The starting design was a 65-residue minibinder that laid two helices against a thiosulfate sulfurtransferase from a Tissierellia bacterium.

Target sequence: MADVEDVKKAINNKNQVIVDSRVAERYRGEIEPIDKVPGHIPSAVNFPWTDLARFYEDYDESKIKEHYKDLAGYDKIIVHCGSGITPTVNLLFMEAAGLSPIFYVGGYSDWISYEDNEVVKEI

Starting binder sequence: NEEKKEKEKIKHMIRLIKKLLELAYKYLKELKKKKPSPRTKFQIKEAEEAIPFFEKFLEFLQKRQ

Computed backbone of the complex, before any changes:
Amino acid sequence: MADVEDVKKAINNKNQVIVDSRVAERYRGEIEPIDKVPGHIPSAVNFPWTDLARFYEDYDESKIKEHYKDLAGYDKIIVHCGSGITPTVNLLFMEAAGLSPIFYVGGYSDWISYEDNEVVKEI
Amino acid sequence: NEEKKEKEKIKHMIRLIKKLLELAYKYLKELKKKKPSPRTKFQIKEAEEAIPFFEKFLEFLQKRQ
């Protein structure tokens, strides 16, 4: 499991990556139904958990590996969402791809609870 | 060989999905005990949408075991 300090270290480490599992509109800061501050964690990349629905009836390991190809080679992959369990869908499929992600349980909600933590709205 | 590795990976994935489902069912049960709020309603909705996803993946893998 990862905490907010692990996430802070990952932002400054080019061999580590933060994966935001929320839908793209939340990542981009276009909508925010739950949290007070729209946006995403600096340097985070977006892999919406809902995109994995395309594998629902046709689980193909090579296509799953292709989906996550840009995540291969990182020393650490930290996966999160807002403050729920939806990153576990990414966790499952990343495991199927041969990756070993670490879950940041507090997610975006925890990140923004710290006054000094910045957020980004870039694509 | 490759066939043996594939079957071992399927067994590992089935074990993982079963654990994730157990956690998801417990999480949903605890959320439903809480006083309703916009946050808990959103969390319940997402958990309810994710659970069938895991259930279908488990079913698919069990047929290949």

On the binder's first helix, M13, L16, I17 and L20 gathered around target L92, flanked by K9, which paired with target E61, and Y27, which rested on target I85. On the second helix, R39, F42 and Q43 met the target loops around I34 and S83, while E46 and A50 lay against target T86 and W49, respectively. Farther along, binder F53, F54, F57 and F60 covered a largely hydrophobic surface that included target Y56, Y59, V89 and F93. All structures and binding outcomes described here came from computer prediction, not laboratory measurement.

The first mutant changed F to W at binder position 60, and predicted binding was weaker than for the starting design. Both rings lay against target Y59, so the larger indole found no new partner. It may have fitted less comfortably, but the contacts alone did not explain the loss.

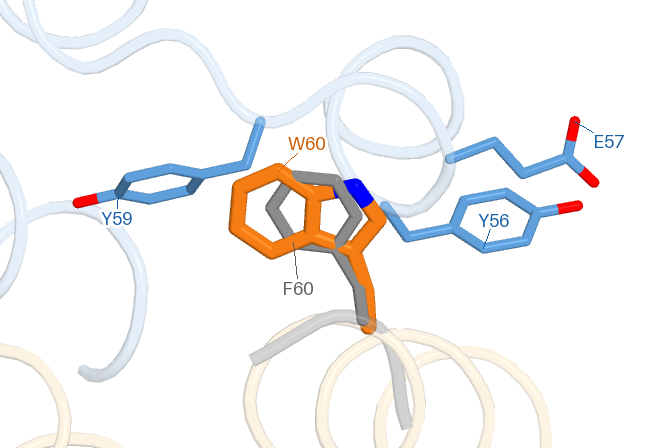
F to W at position 60, with the old side chain in gray, the new one in orange, and target Y56, E57 and Y59 in blue. Dashes in these pictures mark polar contacts in a single prediction; some don't hold up in repeat predictions, and the text doesn't count them.

The next mutant combined K to Y at position 9, E to V at position 46 and F to L at position 60. The modelled interaction became much weaker. The original residues had supplied a salt bridge to target E61 and contacts with target A96, T86 and Y59. Their replacements could not be placed reliably, and the loss could not be assigned to any one change.

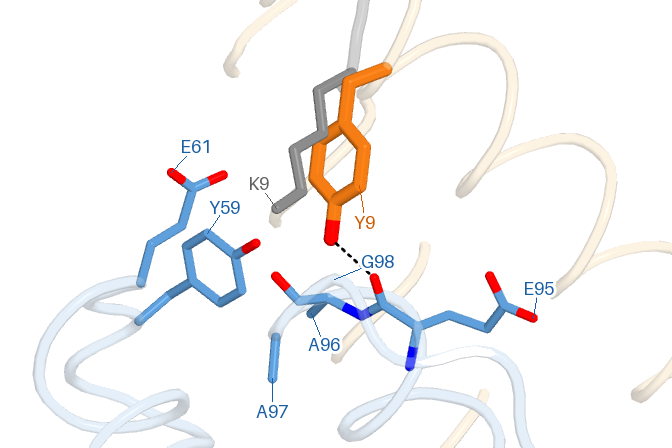
K to Y at position 9, shown with target Y59, E61, E95 and A96.

Changing I to T at position 17 left predicted binding about the same. Threonine still touched target L92, suggesting that a smaller, more polar branched side chain could serve here. The starting design remained the best so far.

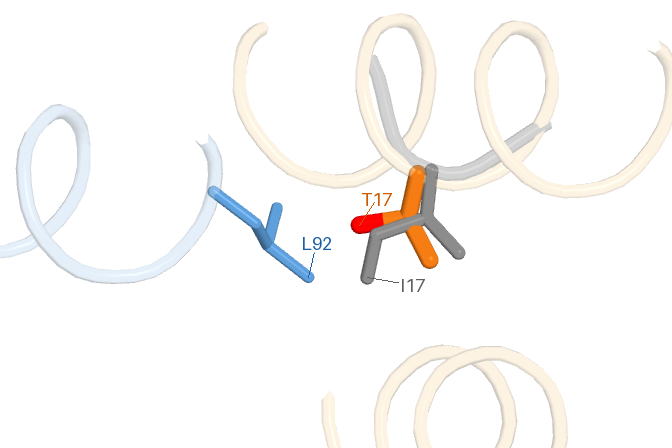
I to T at position 17, beside target L92.

With K to N at position 9, predicted binding was weaker. Lysine had formed a salt bridge with target E61 and a hydrogen bond to the backbone of target A96, whereas asparagine only grazed E61. The short, neutral amide probably lacked both the reach and the charge to link these sites.

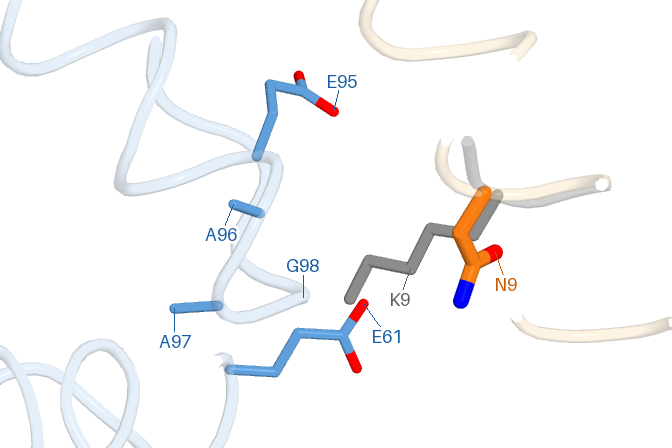
K to N at position 9, with target E61 and the stretch from E95 to G98.

A change of F to T at position 57 made the modelled interaction stronger. Phenylalanine had contacted target Y59, L92 and F93 and made a backbone hydrogen bond to Y59; threonine kept only the packing against Y59. Elsewhere, binder L61 reached target Y59, and binder R39 stopped packing against target I34. Removing the bulky ring may have let the helix settle differently, although the contacts gave no clear explanation. This mutant became the best design so far.

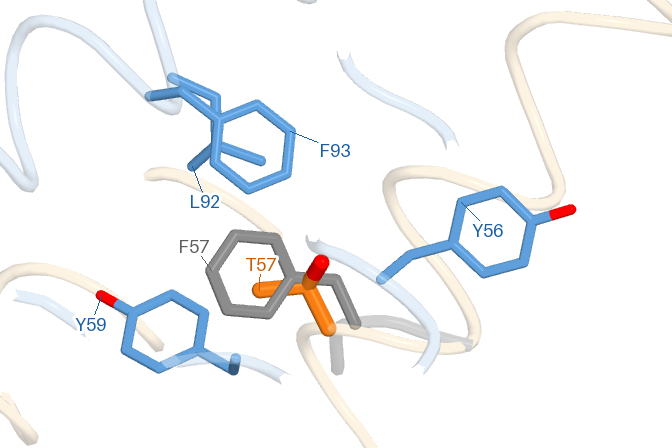
F to T at position 57, among target Y56, Y59, L92 and F93.

On that new background, F to K at position 60 made little difference to predicted binding. Lysine left target Y59 to lie against target E57 and hydrogen-bond to its backbone, while binder R39 regained its contact with target I34. These gains may have offset the lost aromatic contact. The change was not kept.

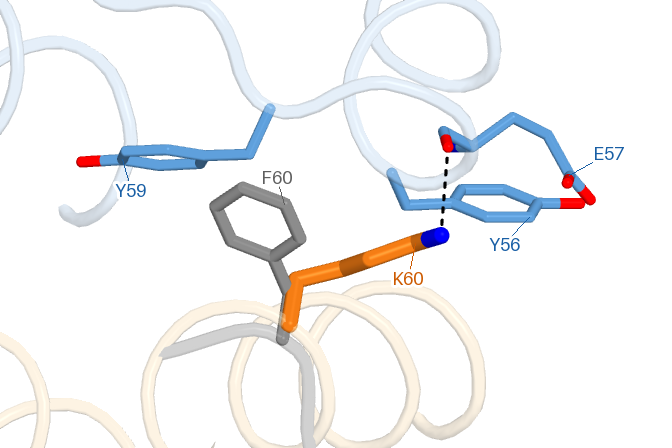
F to K at position 60, near target Y56, E57 and Y59.

Changing F to Y at position 60 weakened predicted binding. Tyrosine stayed against target Y59 and even added a hydrogen bond to its backbone, so the contacts did not account for the result. A hydroxyl must give up bonds to water to make such an interaction, and a new hydrogen bond need not bring a net gain.

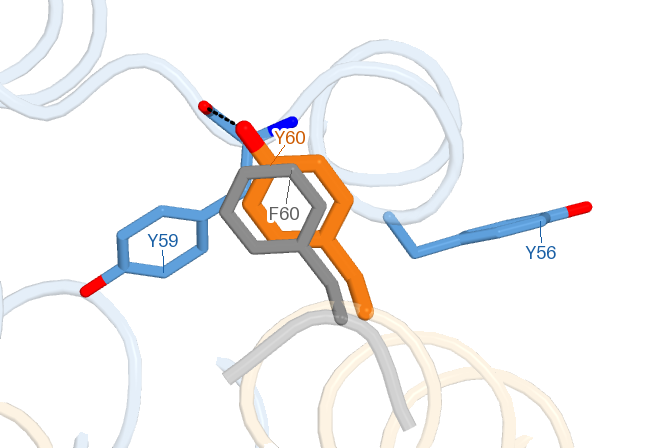
F to Y at position 60, alongside target Y56 and Y59.

The mutant with E to Y at position 46 had a much weaker modelled interaction. Glutamate had rested against target T86, but no dependable arrangement emerged for tyrosine. The large ring may have been hard to accommodate, or the negative charge may have mattered; the result did not separate these possibilities.

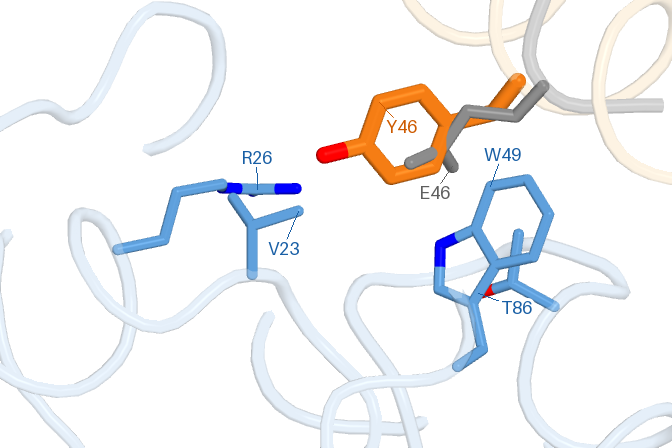
E to Y at position 46, with target V23, R26, W49 and T86.

Three changes then came together: L to Y at position 20, A to V at position 50 and L to I at position 61. Predicted binding was stronger. Binder Y20 retained target T88 and L92 and added L91, which binder L16 released. Where alanine had met only target W49, V50 also reached I85, T86 and V89. Binder I61 stayed on target Y59, and binder H12 gained a hydrogen bond to target E95. Fuller packing at positions 20 and 50 was a plausible cause, though no change was tested alone. All three joined T57 in the best design so far.

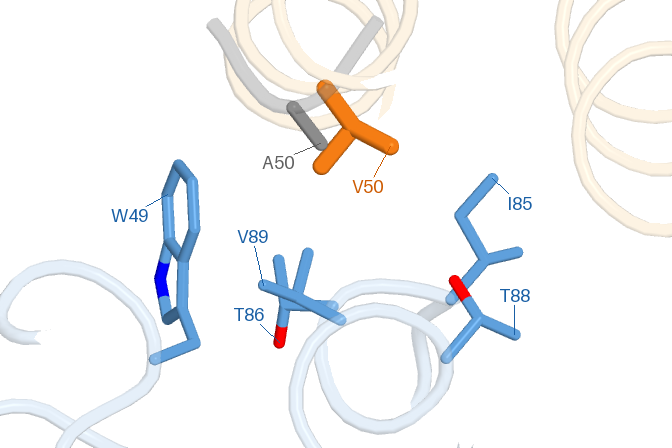
A to V at position 50, among target W49, I85, T86, T88 and V89.

After a change of F to A at position 53, the modelled interaction grew stronger. The ring had touched target L52, A53, Y56, V89 and F93, while alanine touched only Y56. However, binder K56 now reached target E57, and binder T57 reached target F93. As at position 57, trimming a large side chain may have allowed its neighbours a closer approach. The alanine was carried forward.

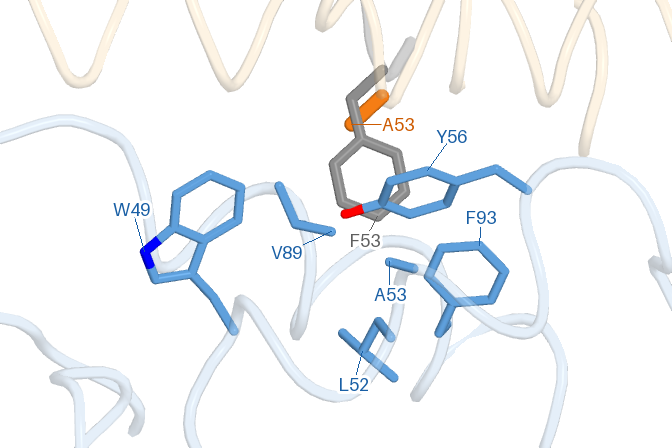
F to A at position 53, with target W49, L52, A53, Y56, V89 and F93.

With L to M at position 23, predicted binding was essentially unchanged. Leucine had only brushed target T88, and methionine made no persistent contact, as might be expected at the margin of an interface. Leucine was retained.

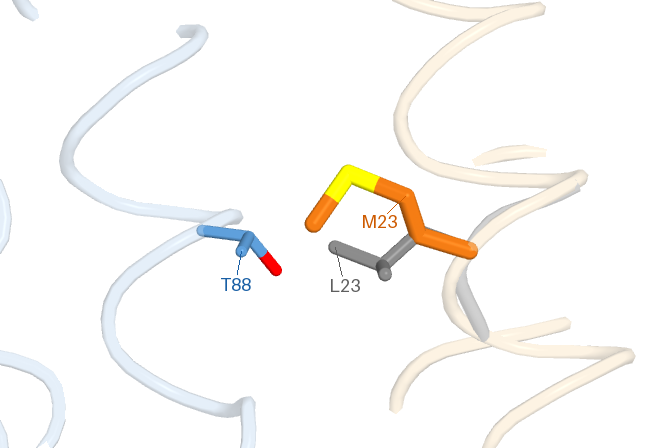
L to M at position 23, shown with target T88.

Another mutant joined Y to F at position 27, E to K at position 46 and V to P at position 50, and its predicted binding was far weaker. Binder F27 contacted target G84 and I85, but K46 scarcely reached target T86, and P50 made only glancing contact with the patch that valine had covered. Binder K9 also lost its hold on target A96, and binder H12 its hydrogen bond to target E95. Proline can distort a helix, and lysine reversed the charge at position 46. Either could have unsettled the interface, but their effects were not separated.

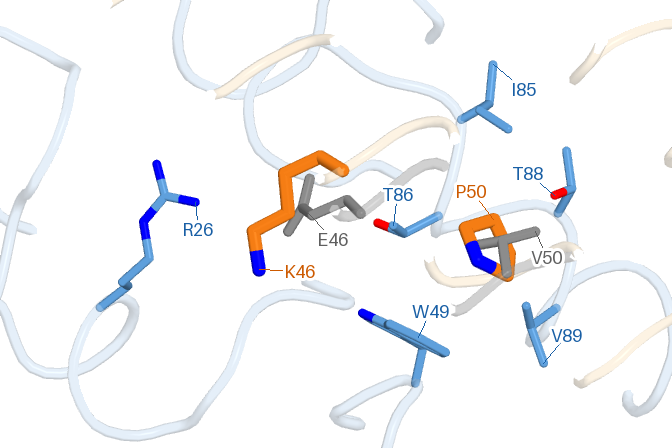
V to P at position 50 and E to K at position 46, with target R26, W49, I85, T86 and V89.

Made alone, K to Y at position 9 weakened the modelled interaction. Tyrosine kept a hydrogen bond to the backbone of target A96, added one to target Y59 and lay against target E61, but the salt bridge was gone. Together with the asparagine result, this suggested that neutral hydrogen bonding could not replace the positive charge.

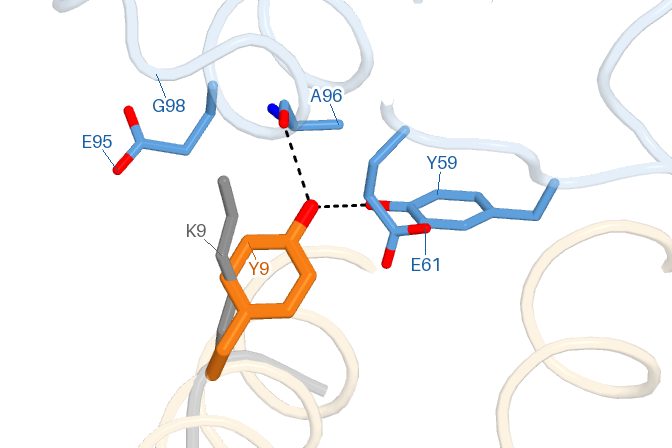
K to Y at position 9, near target Y59, E61, E95, A96 and G98.

Changing K to I at position 56 left predicted binding close to that of the best design so far. Isoleucine lay against target Y56 and E57 just as lysine had, although binder T57 lost contact with target F93. This lysine seemed to contribute mainly through its hydrocarbon stem, with little need for its charge. The change was set aside.

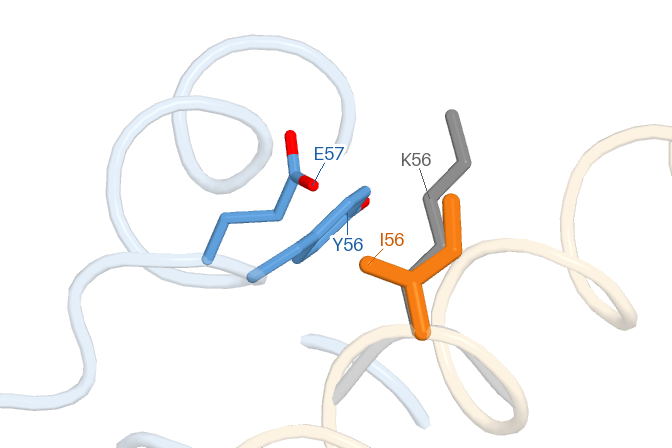
K to I at position 56, beside target Y56 and E57.

A mutant carrying I to L at position 10, L to M at position 23 and A to T at position 47 showed no appreciable shift in the modelled interaction. Position 10 had no lasting target contact with either side chain, and position 23 only skimmed target T88. Binder T47 sat more firmly on target I85 than alanine had, while binder Y27 gained contact with target G84 and a hydrogen bond to the backbone of target S83. These additions brought no clear net benefit, and none of the changes was kept.

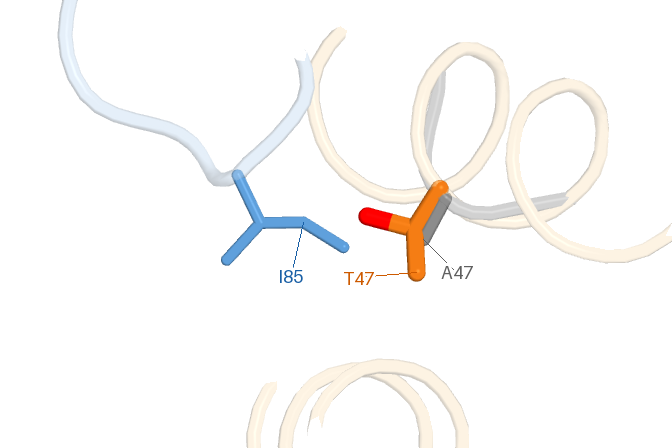
A to T at position 47, next to target I85.

With K to R at position 9, predicted binding held about level. Arginine preserved the salt bridge to target E61 and hydrogen-bonded to the backbone of target E95 as well as A96. This supported the inference that the site favored a long, positively charged side chain. Lysine stayed in the design.

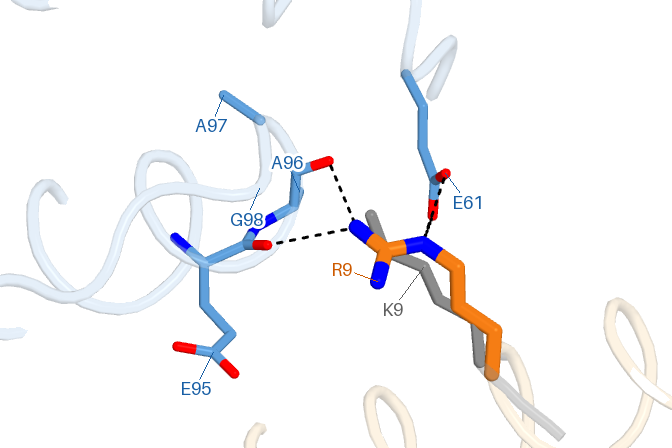
K to R at position 9, with target E61, E95 and A96.

The single change of Y to F at position 27 left the modelled interaction much as it was. Phenylalanine maintained the contact with target I85 and added target G84, suggesting that the tyrosine hydroxyl was dispensable. The change was not adopted.

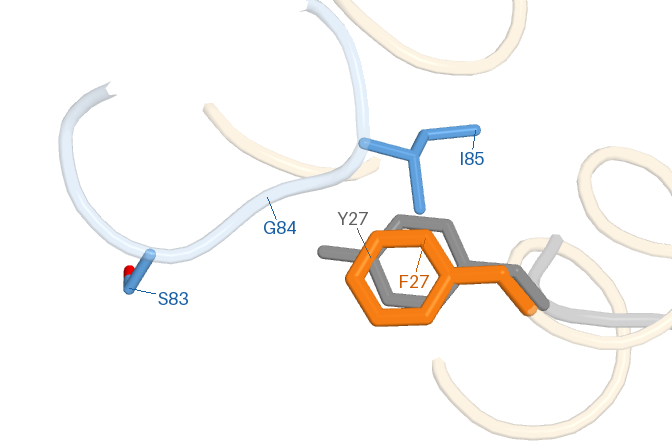
Y to F at position 27, alongside target S83, G84 and I85.

The best design overall therefore carried L to Y at position 20, A to V at position 50, F to A at position 53, F to T at position 57 and L to I at position 61. Its predicted binding was much stronger than that of the starting design, and its interface was modelled with confidence.

Final binder sequence: NEEKKEKEKIKHMIRLIKKYLELAYKYLKELKKKKPSPRTKFQIKEAEEVIPAFEKTLEFIQKRQ

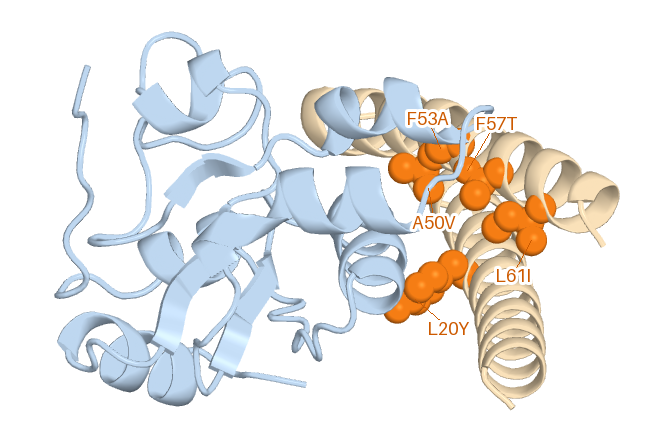
The whole final complex, with the target in pale blue, the binder in pale orange and the side chains that differ from the start as orange spheres.

Against this target, the predictions favored a hydrophobic centre with polar anchors on either side. Binder M13, L16, I17, Y20 and F54 surrounded target L92, and binder V50 filled the patch formed by target W49, I85, T86 and V89, although Y20, V50 and I61 were favored only as a set. One anchor called for lysine or arginine at binder position 9, linking target E61 to the backbone of A96, with binder H12 bonding to target E95 nearby. At the other, binder R39 paired with target D35, both R39 and Q43 hydrogen-bonded to target S83, and binder F42 covered target R26, P33 and I34. Those three binder residues were never varied, so their importance was inferred from the structure alone.

The predictions also favored small side chains, alanine at binder position 53 and threonine at 57, opposite the target's aromatic Y56, Y59 and F93. Position 27 accepted either tyrosine or phenylalanine, and position 60 either phenylalanine or lysine, while positions 17, 23 and 56 tolerated the alternatives tried. The choices to avoid were neutral residues at position 9, rings larger than phenylalanine at 60 and tyrosine at 46. Glutamate remained the safest choice at 46, since every mutant that replaced it had much weaker predicted binding, and proline within the helix at 50 was suspect, though never tested alone.